Side-chain swaps in an antibody against a heavy metal-associated domain protein

The target was a heavy metal-associated domain protein from Eubacteriales: MKKIIKIDGMGCQHCVNRITEALSAIDGVEVLEVSLEDKSATVDVEESITDEILMEAIDEEGFEPIECFLA

The starting antibody Fv was: VH: QVQLQESGPGLVAPSQSLSITCTVSGFLLSPAEINWVRQPPGKGLEWLGMIRLNDKTGYNSALKSRLSISKDNSKSQVFLKMNSLHTDDTARYYCARAEGHYLLYWGQGTTVTVSS VL: DIVLTQSPASLSASVGETVTITCRASGNVNGDLAWYQQKQGKSPQLLVYYASYLADGVPSRFSGSGSGTQYSLKINSLQPDDFGSYYCQHYYITPFTFGGGTKLEIK

Predicted complex (target, then binder):
Amino acid sequence: MKKIIKIDGMGCQHCVNRITEALSAIDGVEVLEVSLEDKSATVDVEESITDEILMEAIDEEGFEPIECFLA
Amino acid sequence: QVQLQESGPGLVAPSQSLSITCTVSGFLLSPAEINWVRQPPGKGLEWLGMIRLNDKTGYNSALKSRLSISKDNSKSQVFLKMNSLHTDDTARYYCARAEGHYLLYWGQGTTVTVSS
Amino acid sequence: DIVLTQSPASLSASVGETVTITCRASGNVNGDLAWYQQKQGKSPQLLVYYASYLADGVPSRFSGSGSGTQYSLKINSLQPDDFGSYYCQHYYITPFTFGGGTKLEIK
């Protein structure tokens, strides 16, 4: 299933790369896009992957996960 | 406008506890990472700890037995508590908002003097 | 804990000179290193993050470099506004320690 996470604090391509790596490292998560322009990440996730898992991965990198919702 | 402002007691006696409030505006506190940093007079910066999403915290290893960081998301306030004060705890105390863990937005700091 | 050692502790230089400040880490910080400038009586301000990226509004005469355990901040063509104190900080693993600082004074 597809989810969108809104993220504050992404200011550059290096920030995009860090978020992409962090989300991709989660078993059951495929990163479809991380967009500076939209301030969001779009992922395809297995049913066991909770919003909290996604938001925590972003938070561990020091960025602000604002909300997570179904695409 | 992202803003952070520290408010503390000014003067505190040794062995007492220090409480400092960081009031933030211009962003949502709940998902944010807020760090505490202090600077003794004429000396360098010392990282104290941080609080982030779901009240997750990290602390300075040497001070963690005396430190507690908490927050109230509904009031946009972060709290620093330090117990068992020594005169060496005299410093300017800053709160700062991180992005990517680096400290982009800083408060003006508040001075705390620990003295009899 | 990872200890950051800055060199030199203080430095005198003239306007127009180029200076380099170093920061050595006791363990790999993998480029998770920031530089801050602090002018007398003011809060610190971010200059460089991820070792080499300039924060918004920072003049291009500032540059950061390094990897692993060794990092540098270079200031080309010093201006009067550049005098103050400089600190490195890592954020690889908690605690996110600072270096001891470098005071840059006008000669």

All structures and outcomes described here were computed, and none was measured by experiment.

The first step swapped heavy-chain arginine 97 (numbered sequentially along each chain) to threonine. Against the starting design, the variant was predicted to bind more weakly. Arg97 had formed salt bridges with target Asp8 and Glu64, and without it the antibody could not be placed reliably. A short, neutral threonine probably supplied neither the reach nor the charge for those carboxylates. The starting design remained the incumbent, the best so far.

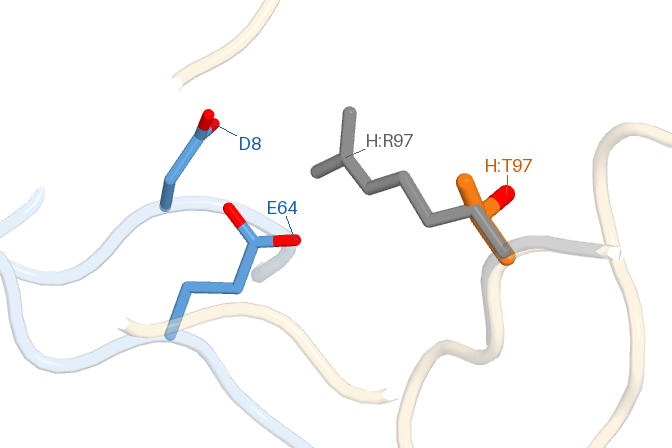
Heavy-chain arginine 97 to threonine, laid onto the earlier pose, with the old side chain in gray, the new one in orange and target Asp8 and Glu64 in blue. The close-ups each come from a single predicted structure, whose polar contacts are dashed; the text follows the consensus of the predictions, so the two can differ.

After the swap of light-chain aspartate 32 to serine, predicted affinity was reduced. Asp32 had paired with Arg18 on a target helix, and the variant's binding position was uncertain. Serine can hydrogen bond but has no charge, so losing the salt bridge was the likely cost. The incumbent stayed.

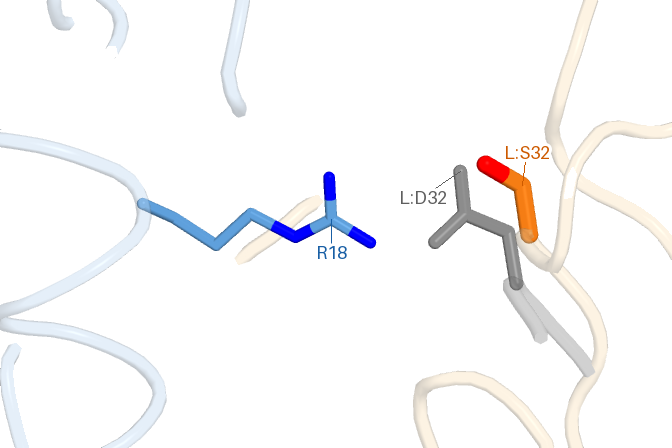
Light-chain aspartate 32 to serine, beside target Arg18.

Swapping light-chain tyrosine 53 to tryptophan lowered the computed affinity. Tyr53 had rested against target His14, whereas the variant gave no dependable model of the complex. The larger indole ring may have been hard to accommodate, although no clash could be established. Tyrosine was kept.

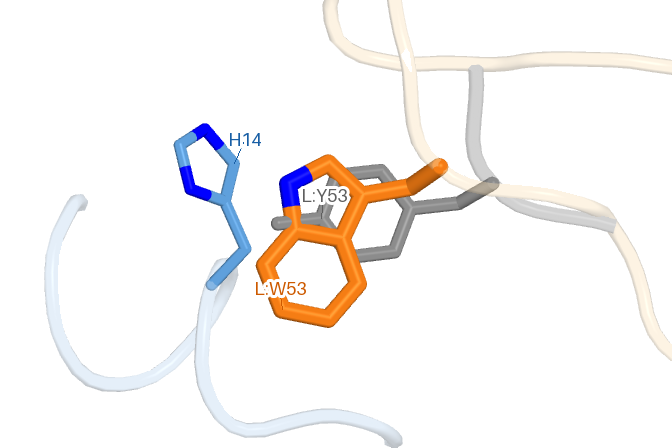
Light-chain tyrosine 53 to tryptophan, beside target His14.

Carrying the swap of heavy-chain lysine 56 to arginine, the antibody was expected to attach about as firmly as before. Lys56 had made salt bridges to target Glu56 and Glu60. Arginine bridged to Glu56 alone but also lay against it, which suggested an even trade between two positive side chains. The incumbent was unchanged.

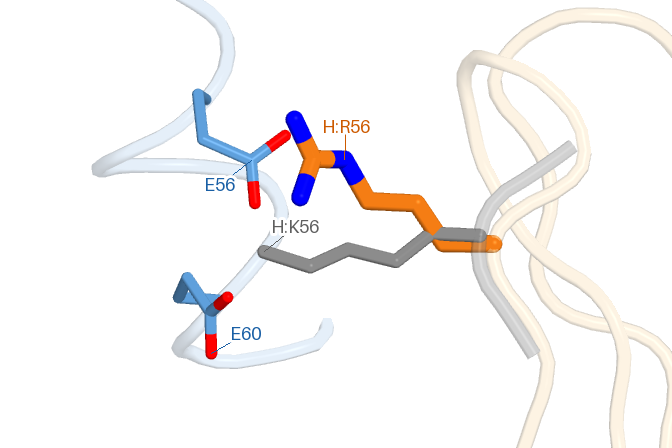
Heavy-chain lysine 56 to arginine, with target Glu56 and Glu60.

When the next step changed heavy-chain glycine 100 to leucine, the prediction was looser binding. The Gly100 backbone had hydrogen bonded to that of target Gly62, and the variant had no trustworthy placement. Such a close approach leaves little room for a side chain, so leucine may have crowded the target or reshaped the loop. Glycine stayed.

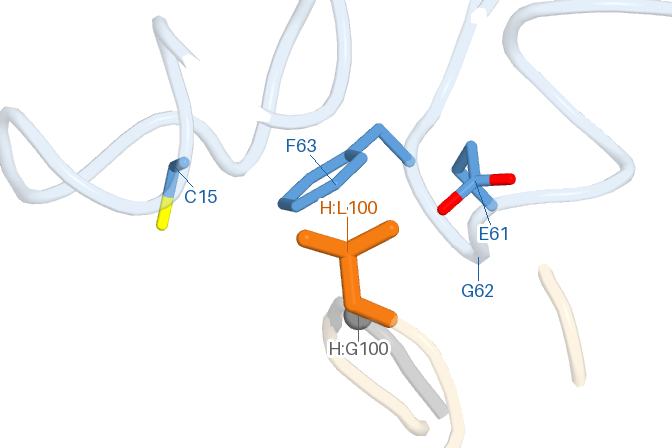
Heavy-chain glycine 100 to leucine, laid onto the earlier pose, with target Cys15, Glu61, Gly62 and Phe63.

Heavy-chain glutamate 33 to glutamine came next, and versus the incumbent this variant was predicted to bind more tightly. Glu33 had only grazed target Gly62, and Gln33 only grazed Gly62 and Glu64, while heavy-chain Arg52 lost its packing against target Asp59. These contacts did not explain the gain. Removing a negative charge near an acidic surface plausibly eased repulsion. The variant became the incumbent.

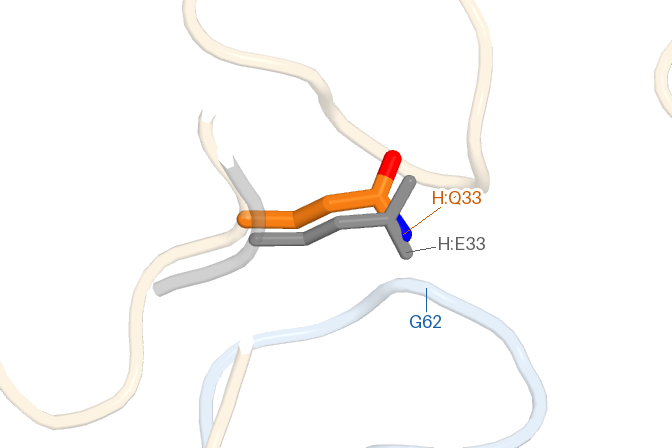
Heavy-chain glutamate 33 to glutamine, near target Gly62.

Modelled affinity after swapping light-chain tyrosine 53 to leucine was essentially unchanged. In this incumbent Tyr53 both touched target His14 and hydrogen bonded to it, and leucine kept only the packing. Meanwhile heavy-chain Arg52 regained its packing against target Asp59, and the heavy-chain Leu53 backbone hydrogen bonded to that aspartate. The tyrosine's ring and hydroxyl thus seemed dispensable, but the swap was not carried forward.

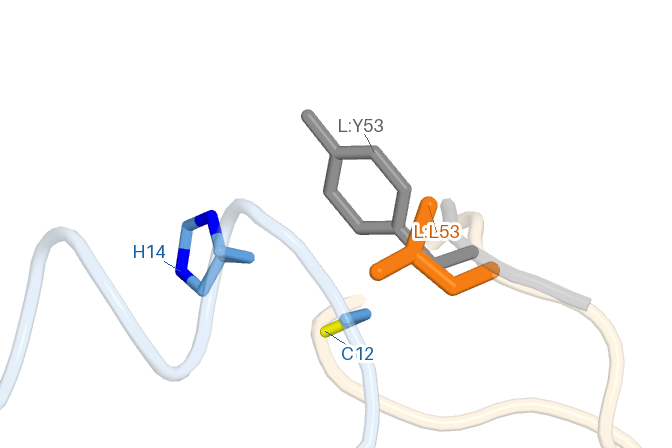
Light-chain tyrosine 53 to leucine, with target Cys12 and His14.

The paired swaps of heavy-chain arginine 52 to tyrosine and heavy-chain arginine 97 to asparagine greatly reduced predicted affinity. Arg52 had formed salt bridges with target Asp59 and Glu60, and Arg97 with target Asp8 and Glu64. With both charges gone, no reliable complex emerged. Lost charge pairing was the likely cause, though this step could not divide the blame. Both arginines were retained.

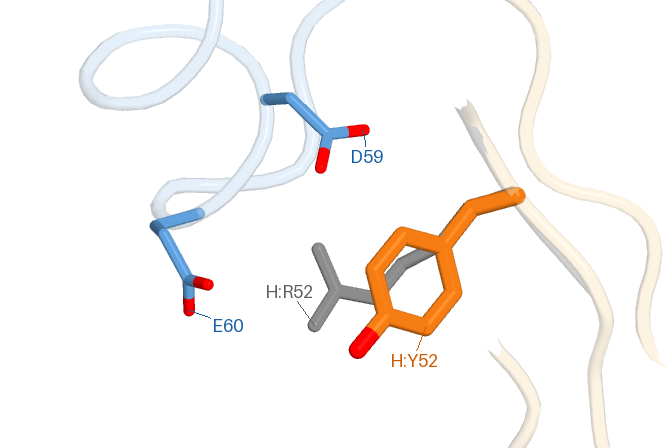
Heavy-chain arginine 52 to tyrosine, laid onto the earlier pose, with target Asp59 and Glu60.

With heavy-chain alanine 98 swapped to serine, the antibody was predicted to attach more firmly. Both residues merely brushed target Gly62 and Glu64, and the differences lay elsewhere. Heavy-chain Gln33 now hydrogen bonded to the backbone and side chain of target Asp59 and settled against Gly62. In exchange, heavy-chain Ala32 lost its packing with target Glu64, and heavy-chain Lys56 its bridge to target Glu60. Serine may have acted indirectly, by adjusting how neighbouring loops sat. It joined the incumbent.

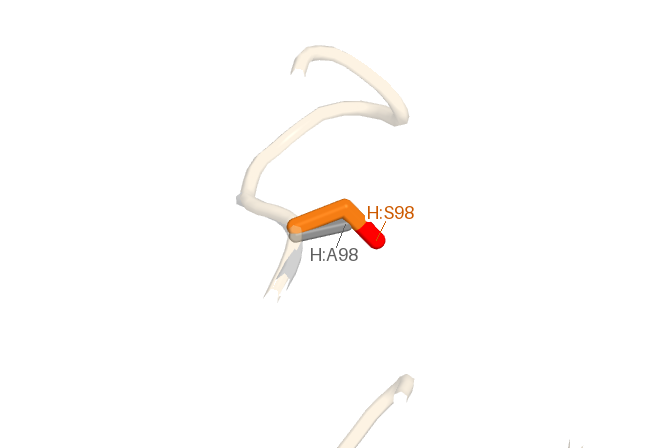
Heavy-chain alanine 98 to serine, with no target residue close enough to be drawn.

When heavy-chain leucine 53 to tryptophan and heavy-chain asparagine 54 to leucine were introduced together, the prediction was far tighter binding. Leu53 had leaned on target Asp59 alone, while Trp53 spread across Met55, Glu56 and Asp59 on a target helix and Pro65 on a strand. Asn54 had skimmed target Glu52 and Glu56, and Leu54 skimmed only Glu52. Heavy-chain Lys56 also recovered its bridge to target Glu60, and light-chain Tyr49 reached target His14. The broad indole surface offered a plausible explanation, but neither swap was tested alone, so the credit belonged to the pair. Both were carried forward.

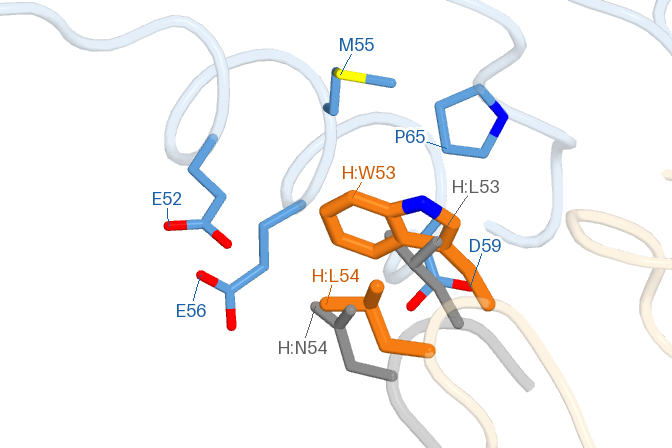
Heavy-chain leucine 53 to tryptophan and asparagine 54 to leucine, with target Glu52, Met55, Glu56, Asp59 and Pro65.

The following step swapped light-chain aspartate 32 to tyrosine, and compared with the incumbent the variant was computed to bind more weakly. Tyrosine lay against target Arg18 in place of the salt bridge, and light-chain Tyr50 lost its own contact with that arginine. As with serine earlier, a neutral residue apparently could not stand in for the negative charge. Asp32 stayed.

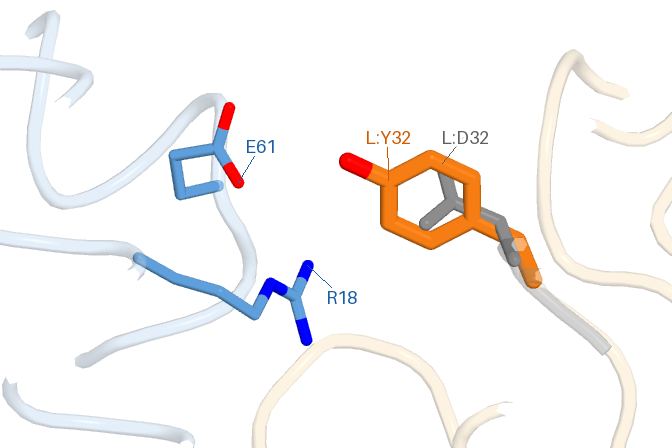
Light-chain aspartate 32 to tyrosine, with target Arg18 and Glu61.

Predicted affinity after the swap of heavy-chain proline 31 to arginine was sharply reduced. Pro31 had fitted against target Glu64 and Pro65, whereas arginine made only a hydrogen bond to the Pro65 backbone. Heavy-chain Arg52 and Lys56 both lost their bridges to target Glu60, Lys56 traded target Asp59 for Glu56, and light-chain Tyr50 picked up target Cys12 and Cys15. Such scattered changes suggested that the interface had shifted. Even on an acidic surface, added positive charge did not appear to make up for a lost fit. The swap was dropped.

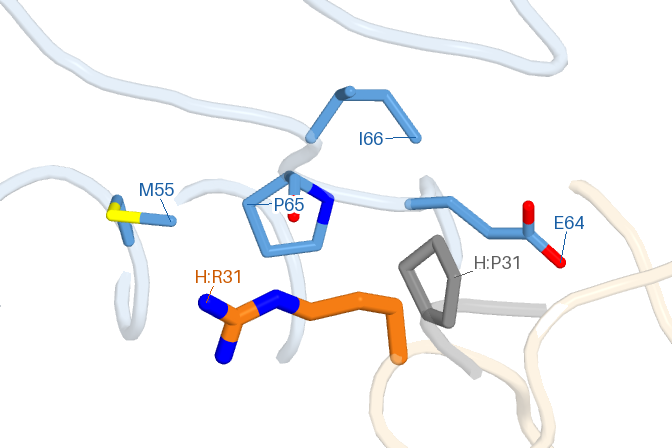
Heavy-chain proline 31 to arginine, with target Met55, Glu64, Pro65 and Ile66.

Swapping light-chain tyrosine 53 to lysine strongly reduced the modelled affinity. The residue gave up target His14 for a salt bridge with target Asp38. Light-chain Tyr49 also left His14, heavy-chain Lys56 lost target Glu60, and heavy-chain His101 lost its hydrogen bond to the target Gly62 backbone. The new charge pair may have drawn the antibody out of a better arrangement. Taken with tryptophan and leucine, this pointed to an uncharged side chain no larger than tyrosine. The incumbent held.

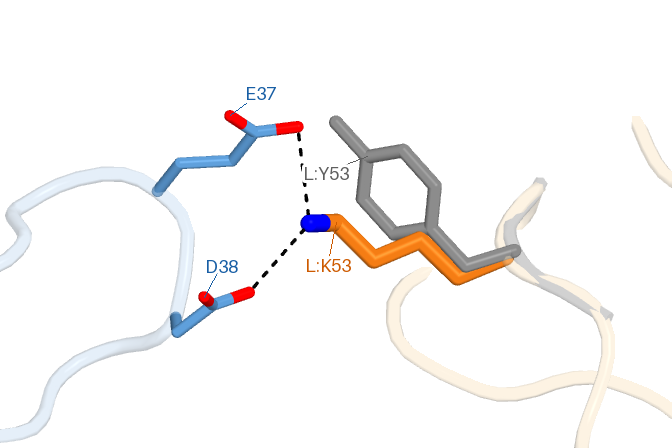
Light-chain tyrosine 53 to lysine, with the old binder laid onto the new pose near target Glu37 and Asp38.

Carrying heavy-chain glutamate 99 to histidine, the antibody was expected to hold the target more firmly. Old and new residues alike sat against target Gly9. Heavy-chain Lys56 gained a bridge to target Glu56, while light-chain Tyr49 slipped off target His14. The local contact did not account for the improvement, but removing a carboxylate near target Asp8 and Glu64 may again have relieved repulsion. This variant became the incumbent.

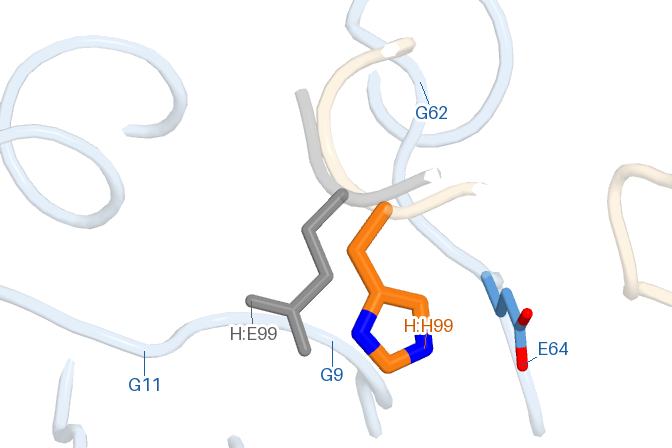
Heavy-chain glutamate 99 to histidine, with target Gly9, Gly11, Gly62 and Glu64.

When heavy-chain arginine 52 to tryptophan was introduced, the computed result was much looser binding. Arg52 had pressed against target Asp59 and formed salt bridges with Asp59 and Glu60, and tryptophan offered just a hydrogen bond to Asp59. This step isolated position 52 and suggested that it needed charge more than bulk. Arginine was kept.

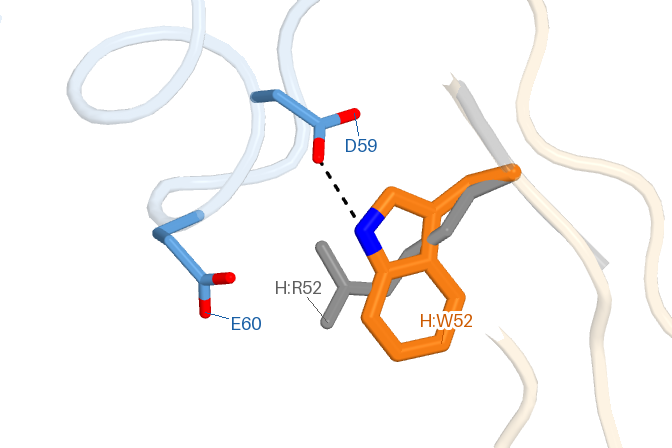
Heavy-chain arginine 52 to tryptophan, with target Asp59 and Glu60.

Set against the incumbent, the heavy-chain glutamine 33 to phenylalanine variant was predicted to bind about equally well. Gln33 had hydrogen bonded to target Asp59 and touched Gly62, while the ring covered target Asp59, Gly62, Phe63 and Glu64. Heavy-chain Arg52 and His101 lost packing with target Asp59 and Glu61 respectively, and heavy-chain Lys56 lost its bridge to target Glu56. Wider packing seemingly balanced these losses, and glutamine stayed.

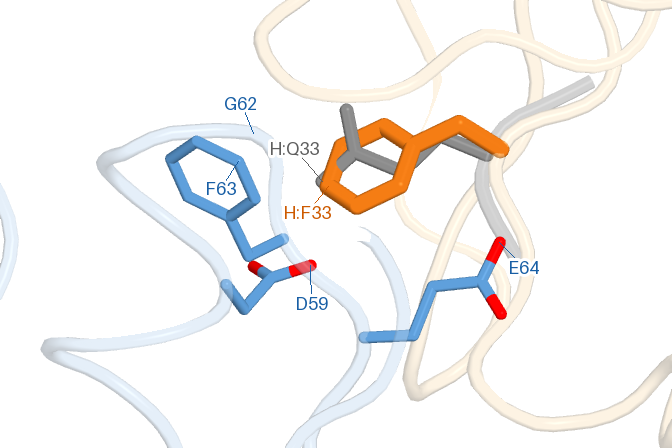
Heavy-chain glutamine 33 to phenylalanine, with target Asp59, Gly62, Phe63 and Glu64.

The best design overall carried five heavy-chain swaps: glutamate 33 to glutamine, leucine 53 to tryptophan, asparagine 54 to leucine, alanine 98 to serine and glutamate 99 to histidine. It was predicted to bind far more tightly than the start, and its interface was modelled with confidence.

Its sequence was: VH: QVQLQESGPGLVAPSQSLSITCTVSGFLLSPAQINWVRQPPGKGLEWLGMIRWLDKTGYNSALKSRLSISKDNSKSQVFLKMNSLHTDDTARYYCARSHGHYLLYWGQGTTVTVSS VL: DIVLTQSPASLSASVGETVTITCRASGNVNGDLAWYQQKQGKSPQLLVYYASYLADGVPSRFSGSGSGTQYSLKINSLQPDDFGSYYCQHYYITPFTFGGGTKLEIK

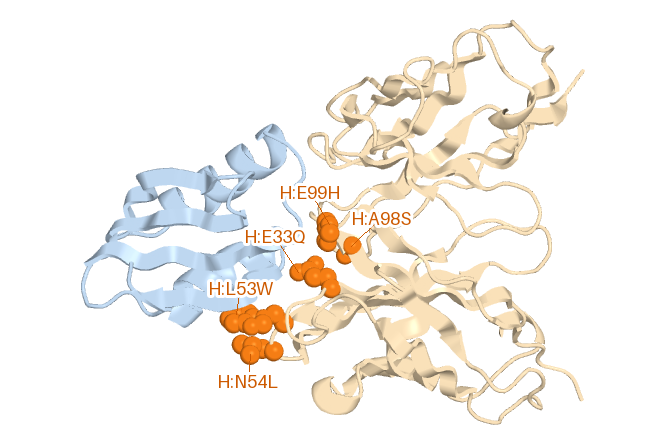
The whole final complex, with the target in pale blue, the binder in pale orange and the side chains that differ from the start as orange spheres.

For this target, the predictions favored a heavy chain that met an acidic surface with well-placed positive charge. That meant Arg52 against target Asp59 and Glu60, Arg97 against target Asp8 and Glu64, and lysine or arginine at position 56. Nearby glutamates were better replaced, by glutamine or phenylalanine at heavy-chain position 33 and by histidine at 99. Shape mattered too: the favored heavy chain had compact Pro31 against the target strand, Gly100 and His101 hydrogen bonding to the target backbone around Gly62, and serine at 98. Its Trp53, introduced with Leu54, spanned the target from Glu52 and Met55 to Pro65.

On the light chain, the predictions favored a negative Asp32 opposite target Arg18, and tyrosine or leucine at position 53 against target His14. Light-chain Tyr49 and Tyr50 also lined this patch but were never varied. The changes they counted against were removing the charge at heavy-chain 52 or 97 or light-chain 32, putting leucine at heavy-chain 100 or arginine at heavy-chain 31, and adding bulk or positive charge at light-chain 53.